# Fitting a helical minibinder to HxsD

An exposed β-sheet offers no deep pocket, and its hydrophobic side chains lie among polar and charged ones. A binder has to cover the former without stranding the latter away from water. Here the sheet belongs to the His-Xaa-Ser system protein HxsD from Sphingobacteriaceae, and the binder has 83 residues.

Target sequence: MTNFVRGSISIDADLIIIQDVLVEYKYIEEWEKGFDSFKELHVSNAMKTIVHWDIEHDIDYIFSVKENKGGILLELMVGDLTTRLNEKYNLEAQQHYVDNVLCRIKSISERLQVATKQVIYTS

Starting binder: SEDIFDIIEDIAEEIVERFLEDNPDVDDIDEALDELVEKVMPRLLDVLEDEGITVEYDDDTLQMMVIMVVTQIWRKIRRRRRR

Structure prediction before any mutation:
Amino acid sequence: MTNFVRGSISIDADLIIIQDVLVEYKYIEEWEKGFDSFKELHVSNAMKTIVHWDIEHDIDYIFSVKENKGGILLELMVGDLTTRLNEKYNLEAQQHYVDNVLCRIKSISERLQVATKQVIYTS
Amino acid sequence: SEDIFDIIEDIAEEIVERFLEDNPDVDDIDEALDELVEKVMPRLLDVLEDEGITVEYDDDTLQMMVIMVVTQIWRKIRRRRRR
Repeated sequence: MTNFVRGSISIDADLIIIQDVLVEYKYIEEWEKGFDSFKELHVSNAMKTIVHWDIEHDIDYIFSVKENKGGILLELMVGDLTTRLNEKYNLEAQQHYVDNVLCRIKSISERLQVATKQVIYTS
Repeated sequence: SEDIFDIIEDIAEEIVERFLEDNPDVDDIDEALDELVEKVMPRLLDVLEDEGITVEYDDDTLQMMVIMVVTQIWRKIRRRRRR
């Protein structure tokens, strides 16, 4: 019985910018609608993975970052082993949610990448 | 028992229990996650091979699934030990 949903997206931004977007609360508020509760983050540099725990809903967001072909591939897996997604969630709606989160992270990251280049040129 | 997540859960429960027994002062999973996943992954791959189980997931996806399960099992065991 499968109990997770996943998606991926290509992002044209530096790894450090994407990492900031994933972990800084000011950016999390932009890509996670209804992010009102405290979330604890676990980061593994060896596995290039960031785990974000939504304590209120007891859901894990697992982001994996791969550096491929001159770009960054960001993957997101969302799951709750204890309640099993197939029993509680509409998988189509959850997939749409994952895809939208990835799109928002991409948009923020690429916006910040452009702003970073503009600062360099004017300093 | 027949679900890939049930297999990962059984392996992770044993490894996390042993880790906490050996490292009673570790409170934060951030200190342990890399080691736990590094122990679970090869055991999982060996079990799948030995039992002839073919899964539709590549190793990177299996690692994300292992991370998910280890994180959840850690919280489950920590709740039990506080009682």

All structures and changes in binding here are computed, not measured. Each mutant is made from the incumbent, the best binder so far, and compared with it.

## Helix 3 and its flanks

Is I67Y/R75Y favourable for binding? No, it is predicted to be unfavourable. In helix 3, binder Ile67 originally rests on target Met47, Thr49 and Ile62, while binder Arg75 lies against target Trp53 and pairs with target Asp60. The mutant cannot be placed reliably, so crowding or lost charge pairing can only be guessed at.

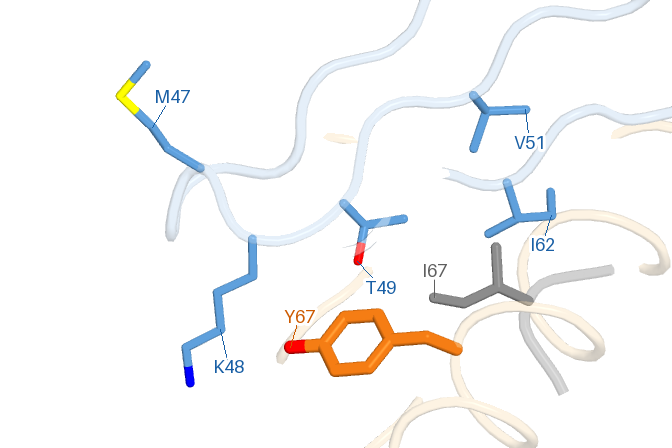
I67Y near target Met47, Thr49 and Ile62, with the old side chain gray, the new one orange and target residues blue. Dashes in these pictures mark polar contacts in a single prediction; the description keeps to bonds found in a majority of the models.

What does F5M/T61S/I67V do to affinity? Nothing meaningful, by prediction. Binder Met5 only grazes target Asn3 and Phe4, where phenylalanine packed. However, Ser61 keeps the hydrogen bond to target Arg6 and Val67 keeps isoleucine's partners, which may explain the tolerance.

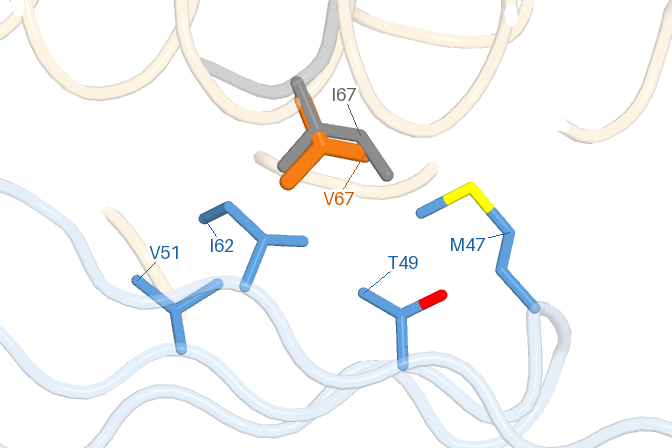
I67V beside target Met47, Thr49 and Ile62.

Does D30E/R75Q/R79L reduce affinity? Yes, predicted affinity falls. Binder Glu30 loses aspartate's hydrogen bond to target His42, and Leu79 loses a faint contact with target Trp53. Neutral Gln75 still touches that ring but cannot form the salt bridge to target Asp60. Either polar loss could matter.

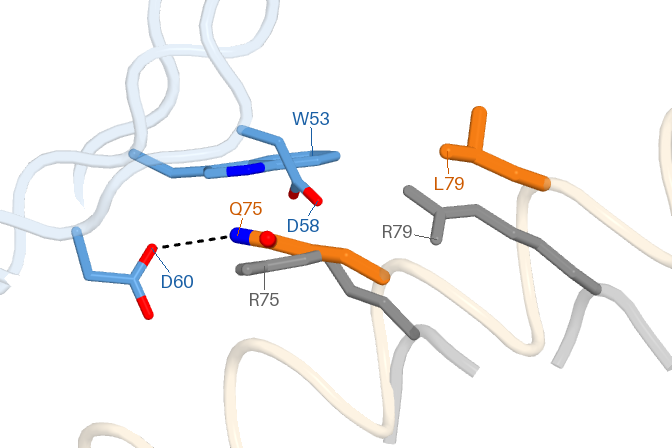
R75Q/R79L near target Trp53, Asp58 and Asp60.

If E9A/R79P were the only difference, would binding remain the same? Yes, roughly, in the model. Binder Ala9 gives up a salt bridge to target Arg84, and Pro79 no longer brushes target Trp53. A new bridge from binder Arg80 to target Glu40 may compensate.

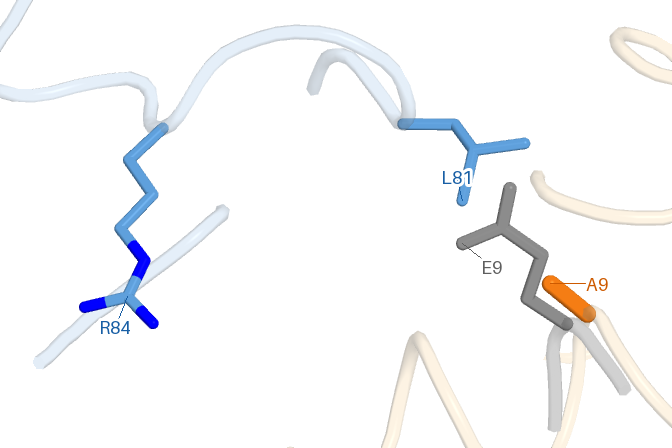
E9A near target Leu81 and Arg84.

Is F5Y/D34S/Q72H a gain or a loss? A predicted loss. Binder Tyr5 trades target Phe4 for Leu81, and the shorter Ser34 loses the hydrogen bond to target Ser44. Binder His72 lacks glutamine's hydrogen bonds to target Asp60 and the Leu81 backbone. Contacts gained elsewhere apparently fail to make up for these.

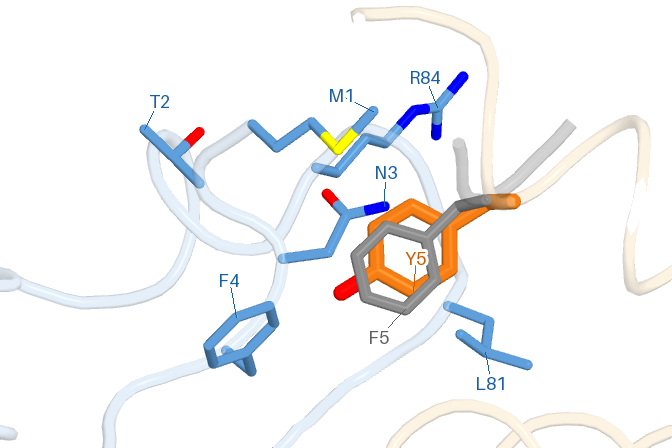
F5Y near target Asn3, Phe4 and Leu81.

Is D3K/D30L/T61Y a favourable change? It is predicted to be neutral. Binder positions 3 and 6 lose their salt bridges to target Arg84, while Leu30 holds target His42 through packing and a backbone hydrogen bond. Binder Tyr61 exchanges a hydrogen bond to target Arg6 for broader contact with target Phe4, Arg6 and Met77, perhaps balancing the losses.

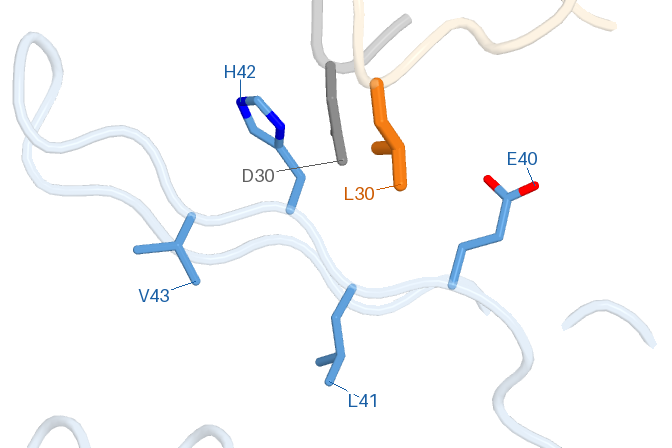
D30L beside target Leu41 and His42.

What does R75M/R79K do to affinity? It lowers the predicted affinity. Binder Met75 preserves contact with target Trp53 but not the bridge to target Asp60, and Lys79 has no lasting partner. Hydrophobic bulk seems to replace only part of what arginine does.

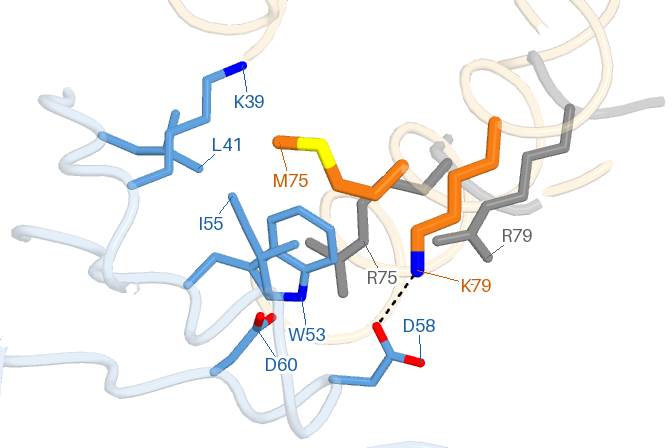
R75M/R79K near target Trp53, Asp58 and Asp60.

## The middle of the sheet and its rim

Does D28N/M68L reduce affinity? No, predicted affinity rises, and this mutant becomes the incumbent. In a binder loop, Asn28 gives up a marginal contact with target His42. Binder Leu68 stays on target Ile62 and Gly79 and trades target Met77 for Asp60. A branched, less flexible side chain may fit well over the glycine, though neither mutation is tested alone.

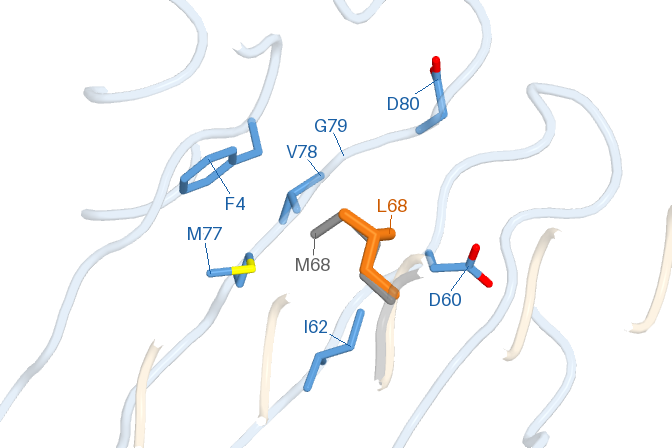
M68L among target Asp60, Ile62, Met77 and Gly79.

Would binding remain the same with N28H/R75A? No, it is expected to decrease. The incumbent's Arg75 lies on target Trp53 and now pairs with target Asp58 as well as Asp60. Alanine reaches none of them, the likely cause, while binder His28 merely skims target Glu40.

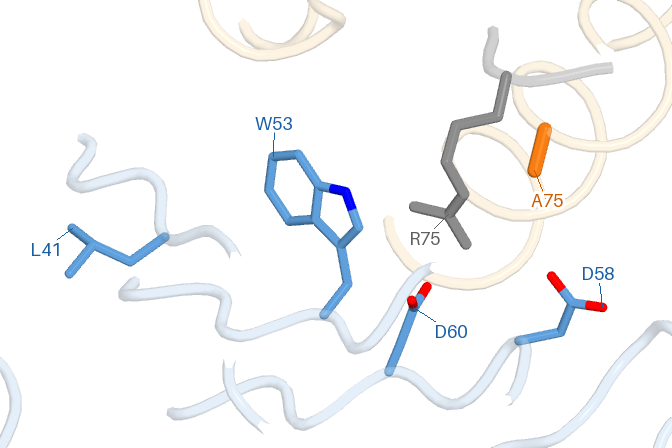
R75A near target Trp53, Asp58 and Asp60.

Is Q63F/R75V a gain or a loss? A loss, as computed. Binder Phe63 rests on target Met47, as glutamine did. Binder Val75 touches target Trp53 but forfeits the salt bridges, and a new one from binder Arg79 to target Asp58 appears insufficient.

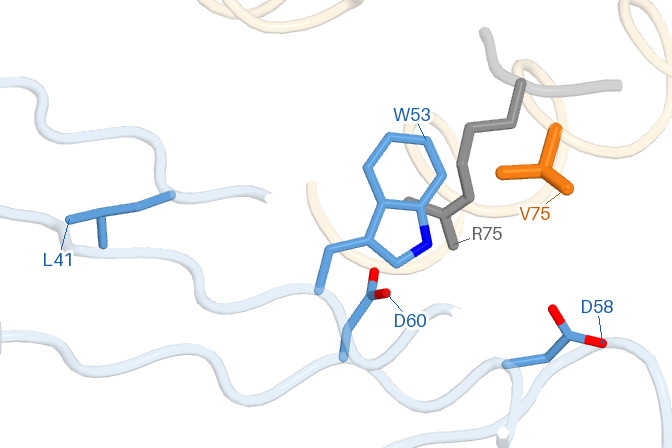
R75V near target Trp53, Asp58 and Asp60.

Is F5M/D34E/D60T favourable? Yes, by prediction, and all three mutations are carried forward. The longer binder Glu34 keeps the hydrogen bond to target Ser44, adds one to His42 and touches Met47. Binder Met5 retains target Thr2 and Phe4 but leaves Arg84. Binder Thr60 loosens its contact with target Lys66, which pairs with binder Asp58. Glutamate's reach is a plausible contributor, but is not isolated.

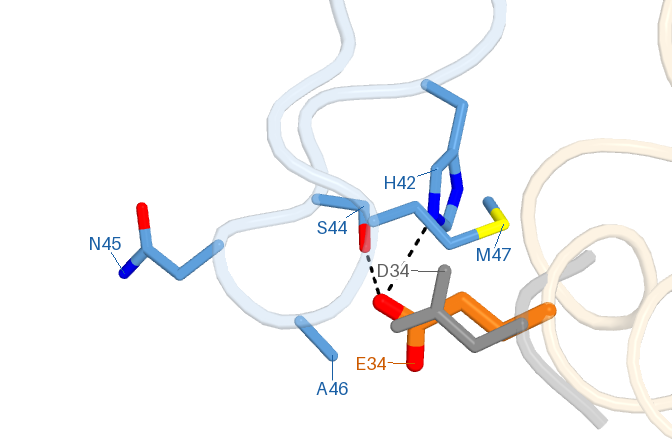
D34E beside target His42, Ser44 and Met47.

What does V69T/R75E do to affinity? It lowers it sharply in the model. Binder Glu75 loses the bridges to target Asp58 and Asp60 and ends up near target Glu40, where like charges probably repel. Binder Thr69 has no stable contact. The binder also shifts, and its Glu9 loses contacts with the target's N-terminus.

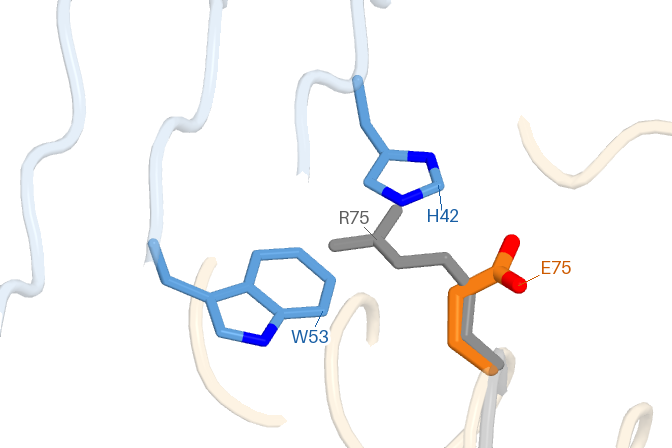
R75E near target His42 and Trp53, with the old binder laid onto the new pose.

## Around target Leu41, His42 and Trp53

Does E38A/T71V reduce affinity? No, computed affinity increases, making this the incumbent. Binder position 38 has no lasting target contact before or after. Binder Val71 exchanges threonine's hydrogen bond to target Asp60 for packing against target Leu41 and Asp60. A methyl may suit this spot better than a hydroxyl, although alanine could also help by stabilising helix 2.

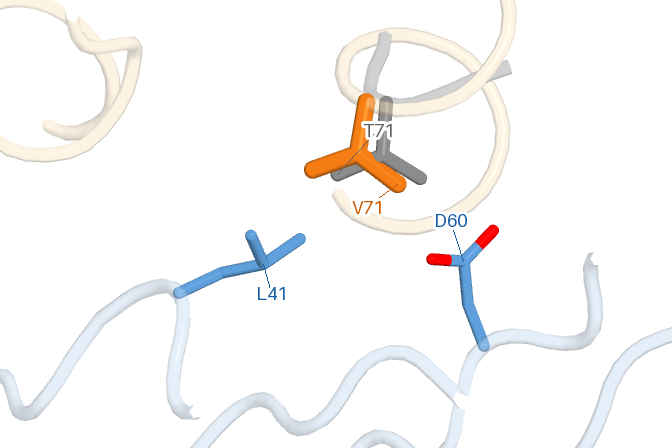
T71V beside target Leu41 and Asp60.

If V37H/R75K were the only difference, would binding hold? No, it is predicted to drop steeply. Binder His37 still meets target Met47, and Lys75 keeps arginine's packing and salt bridges, so their own contacts do not explain the result. Elsewhere, binder Ile29 leaves target Leu41 and binder Asp30 loses its backbone hydrogen bond to target His42, hinting at a poorer fit.

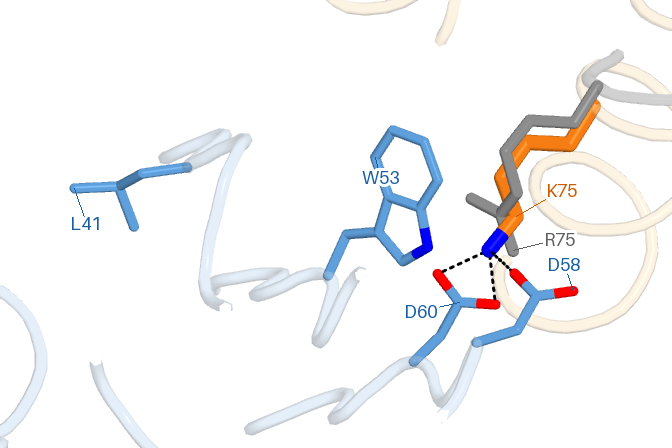
R75K near target Trp53, Asp58 and Asp60.

Is D30N/E56P/V71K a gain or a loss? Neither, by prediction. Binder Asn30 moves its hydrogen bonding from target His42 to the backbone of Glu40 and Leu41, and binder Pro56 just brushes target Arg6. Binder Lys71 leaves target Leu41 for Val51 and forms a salt bridge with target Asp60. These exchanges may cancel.

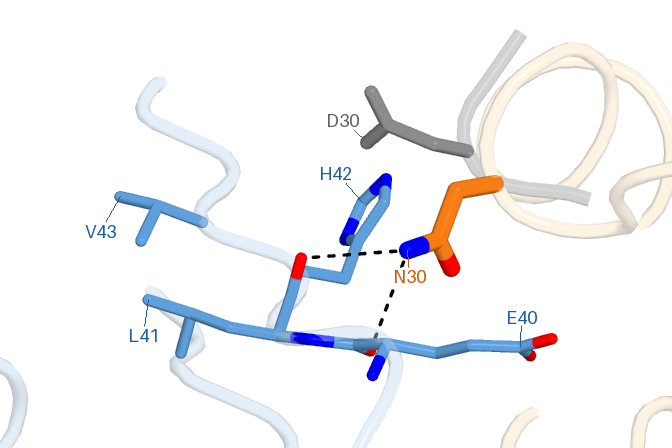
D30N beside target Glu40, Leu41 and His42.

Is E34W/R75Y a favourable change? No, it is modelled as strongly unfavourable. Binder Trp34 touches target Ser44 without the hydrogen bond, and Tyr75 touches target Trp53 without the salt bridges. Helix 2 also loses contacts with target His42 and Met47. Aromatic bulk seems a poor substitute for these polar pairings.

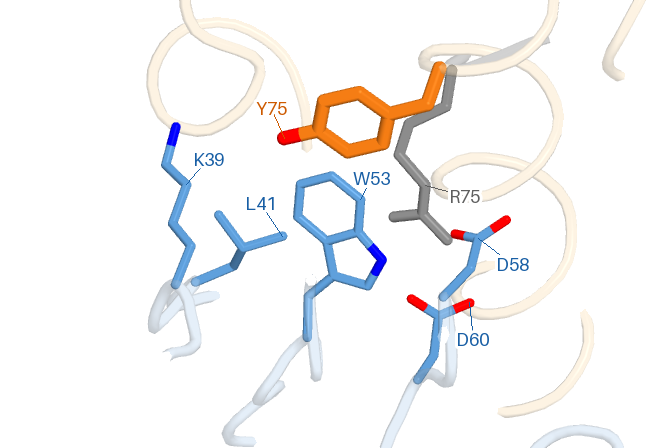
R75Y near target Trp53, Asp58 and Asp60.

What does D30P/R75I do to affinity? Predicted affinity falls greatly. Binder Pro30 keeps the backbone hydrogen bond to target His42 but loses the side-chain one. Both new residues touch target Trp53, yet Ile75 cannot pair with the target's aspartates, probably a major part of the cost.

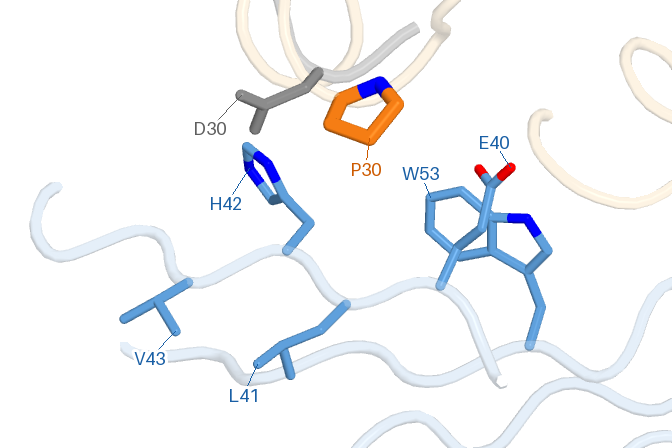
D30P near target Leu41, His42 and Trp53.

Does D50E/W74F reduce affinity? No, predicted affinity holds steady, and the incumbent stays. Neither binder position engages the target consistently before or after, which fits the lack of effect.

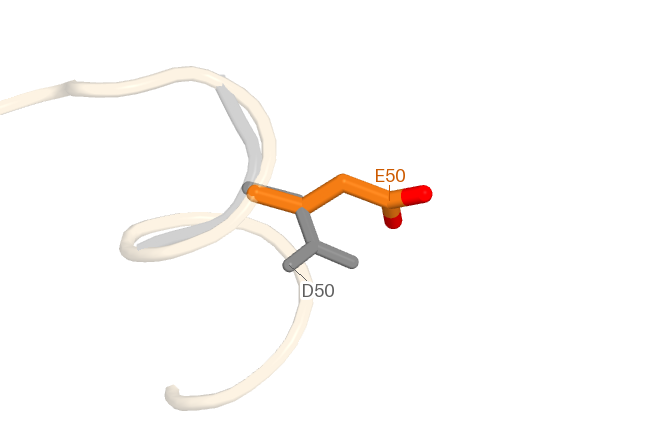
D50E, with no target residue close enough to be drawn.

## The whole interface

The best design carries F5M/D28N/D34E/E38A/D60T/M68L/T71V. It is predicted to bind far better than the start, and its interface is modelled with confidence.

Final binder: SEDIMDIIEDIAEEIVERFLEDNPDVDNIDEALEELVAKVMPRLLDVLEDEGITVEYDDTTLQMMVILVVVQIWRKIRRRRRR

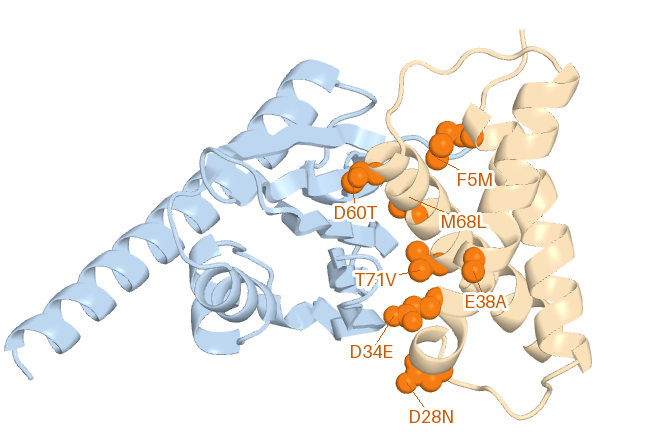
The final complex, with the target pale blue, the binder pale orange and side chains that differ from the start as orange spheres.

The predictions favour a hydrophobic face on binder helix 3. Its Met64, Met65, Ile67, Leu68 and Val71 cover target Phe4, Leu41, Met47, Ile62 and Met77. Compact, branched side chains at 68 and 71 each accompany an improvement, and valine appears tolerated at 67.

Around that face, they favour matched polar groups. Binder Arg75 lies on target Trp53 and pairs with target Asp58 and Asp60. Every mutant replacing it fares worse, even with lysine, although each carries another mutation too. In helix 2, binder Glu34 hydrogen-bonds to target Ser44, and binder Leu33 and Val37 cover target Met47. Binder position 30, against target His42, seems more forgiving, accepting leucine or asparagine in neutral mutants.

The predictions argue against removing or reversing the charge at binder position 75 and against losing the hydrogen bond at 34. More tentatively, they discourage tyrosine at 67 and histidine at 37 or 72.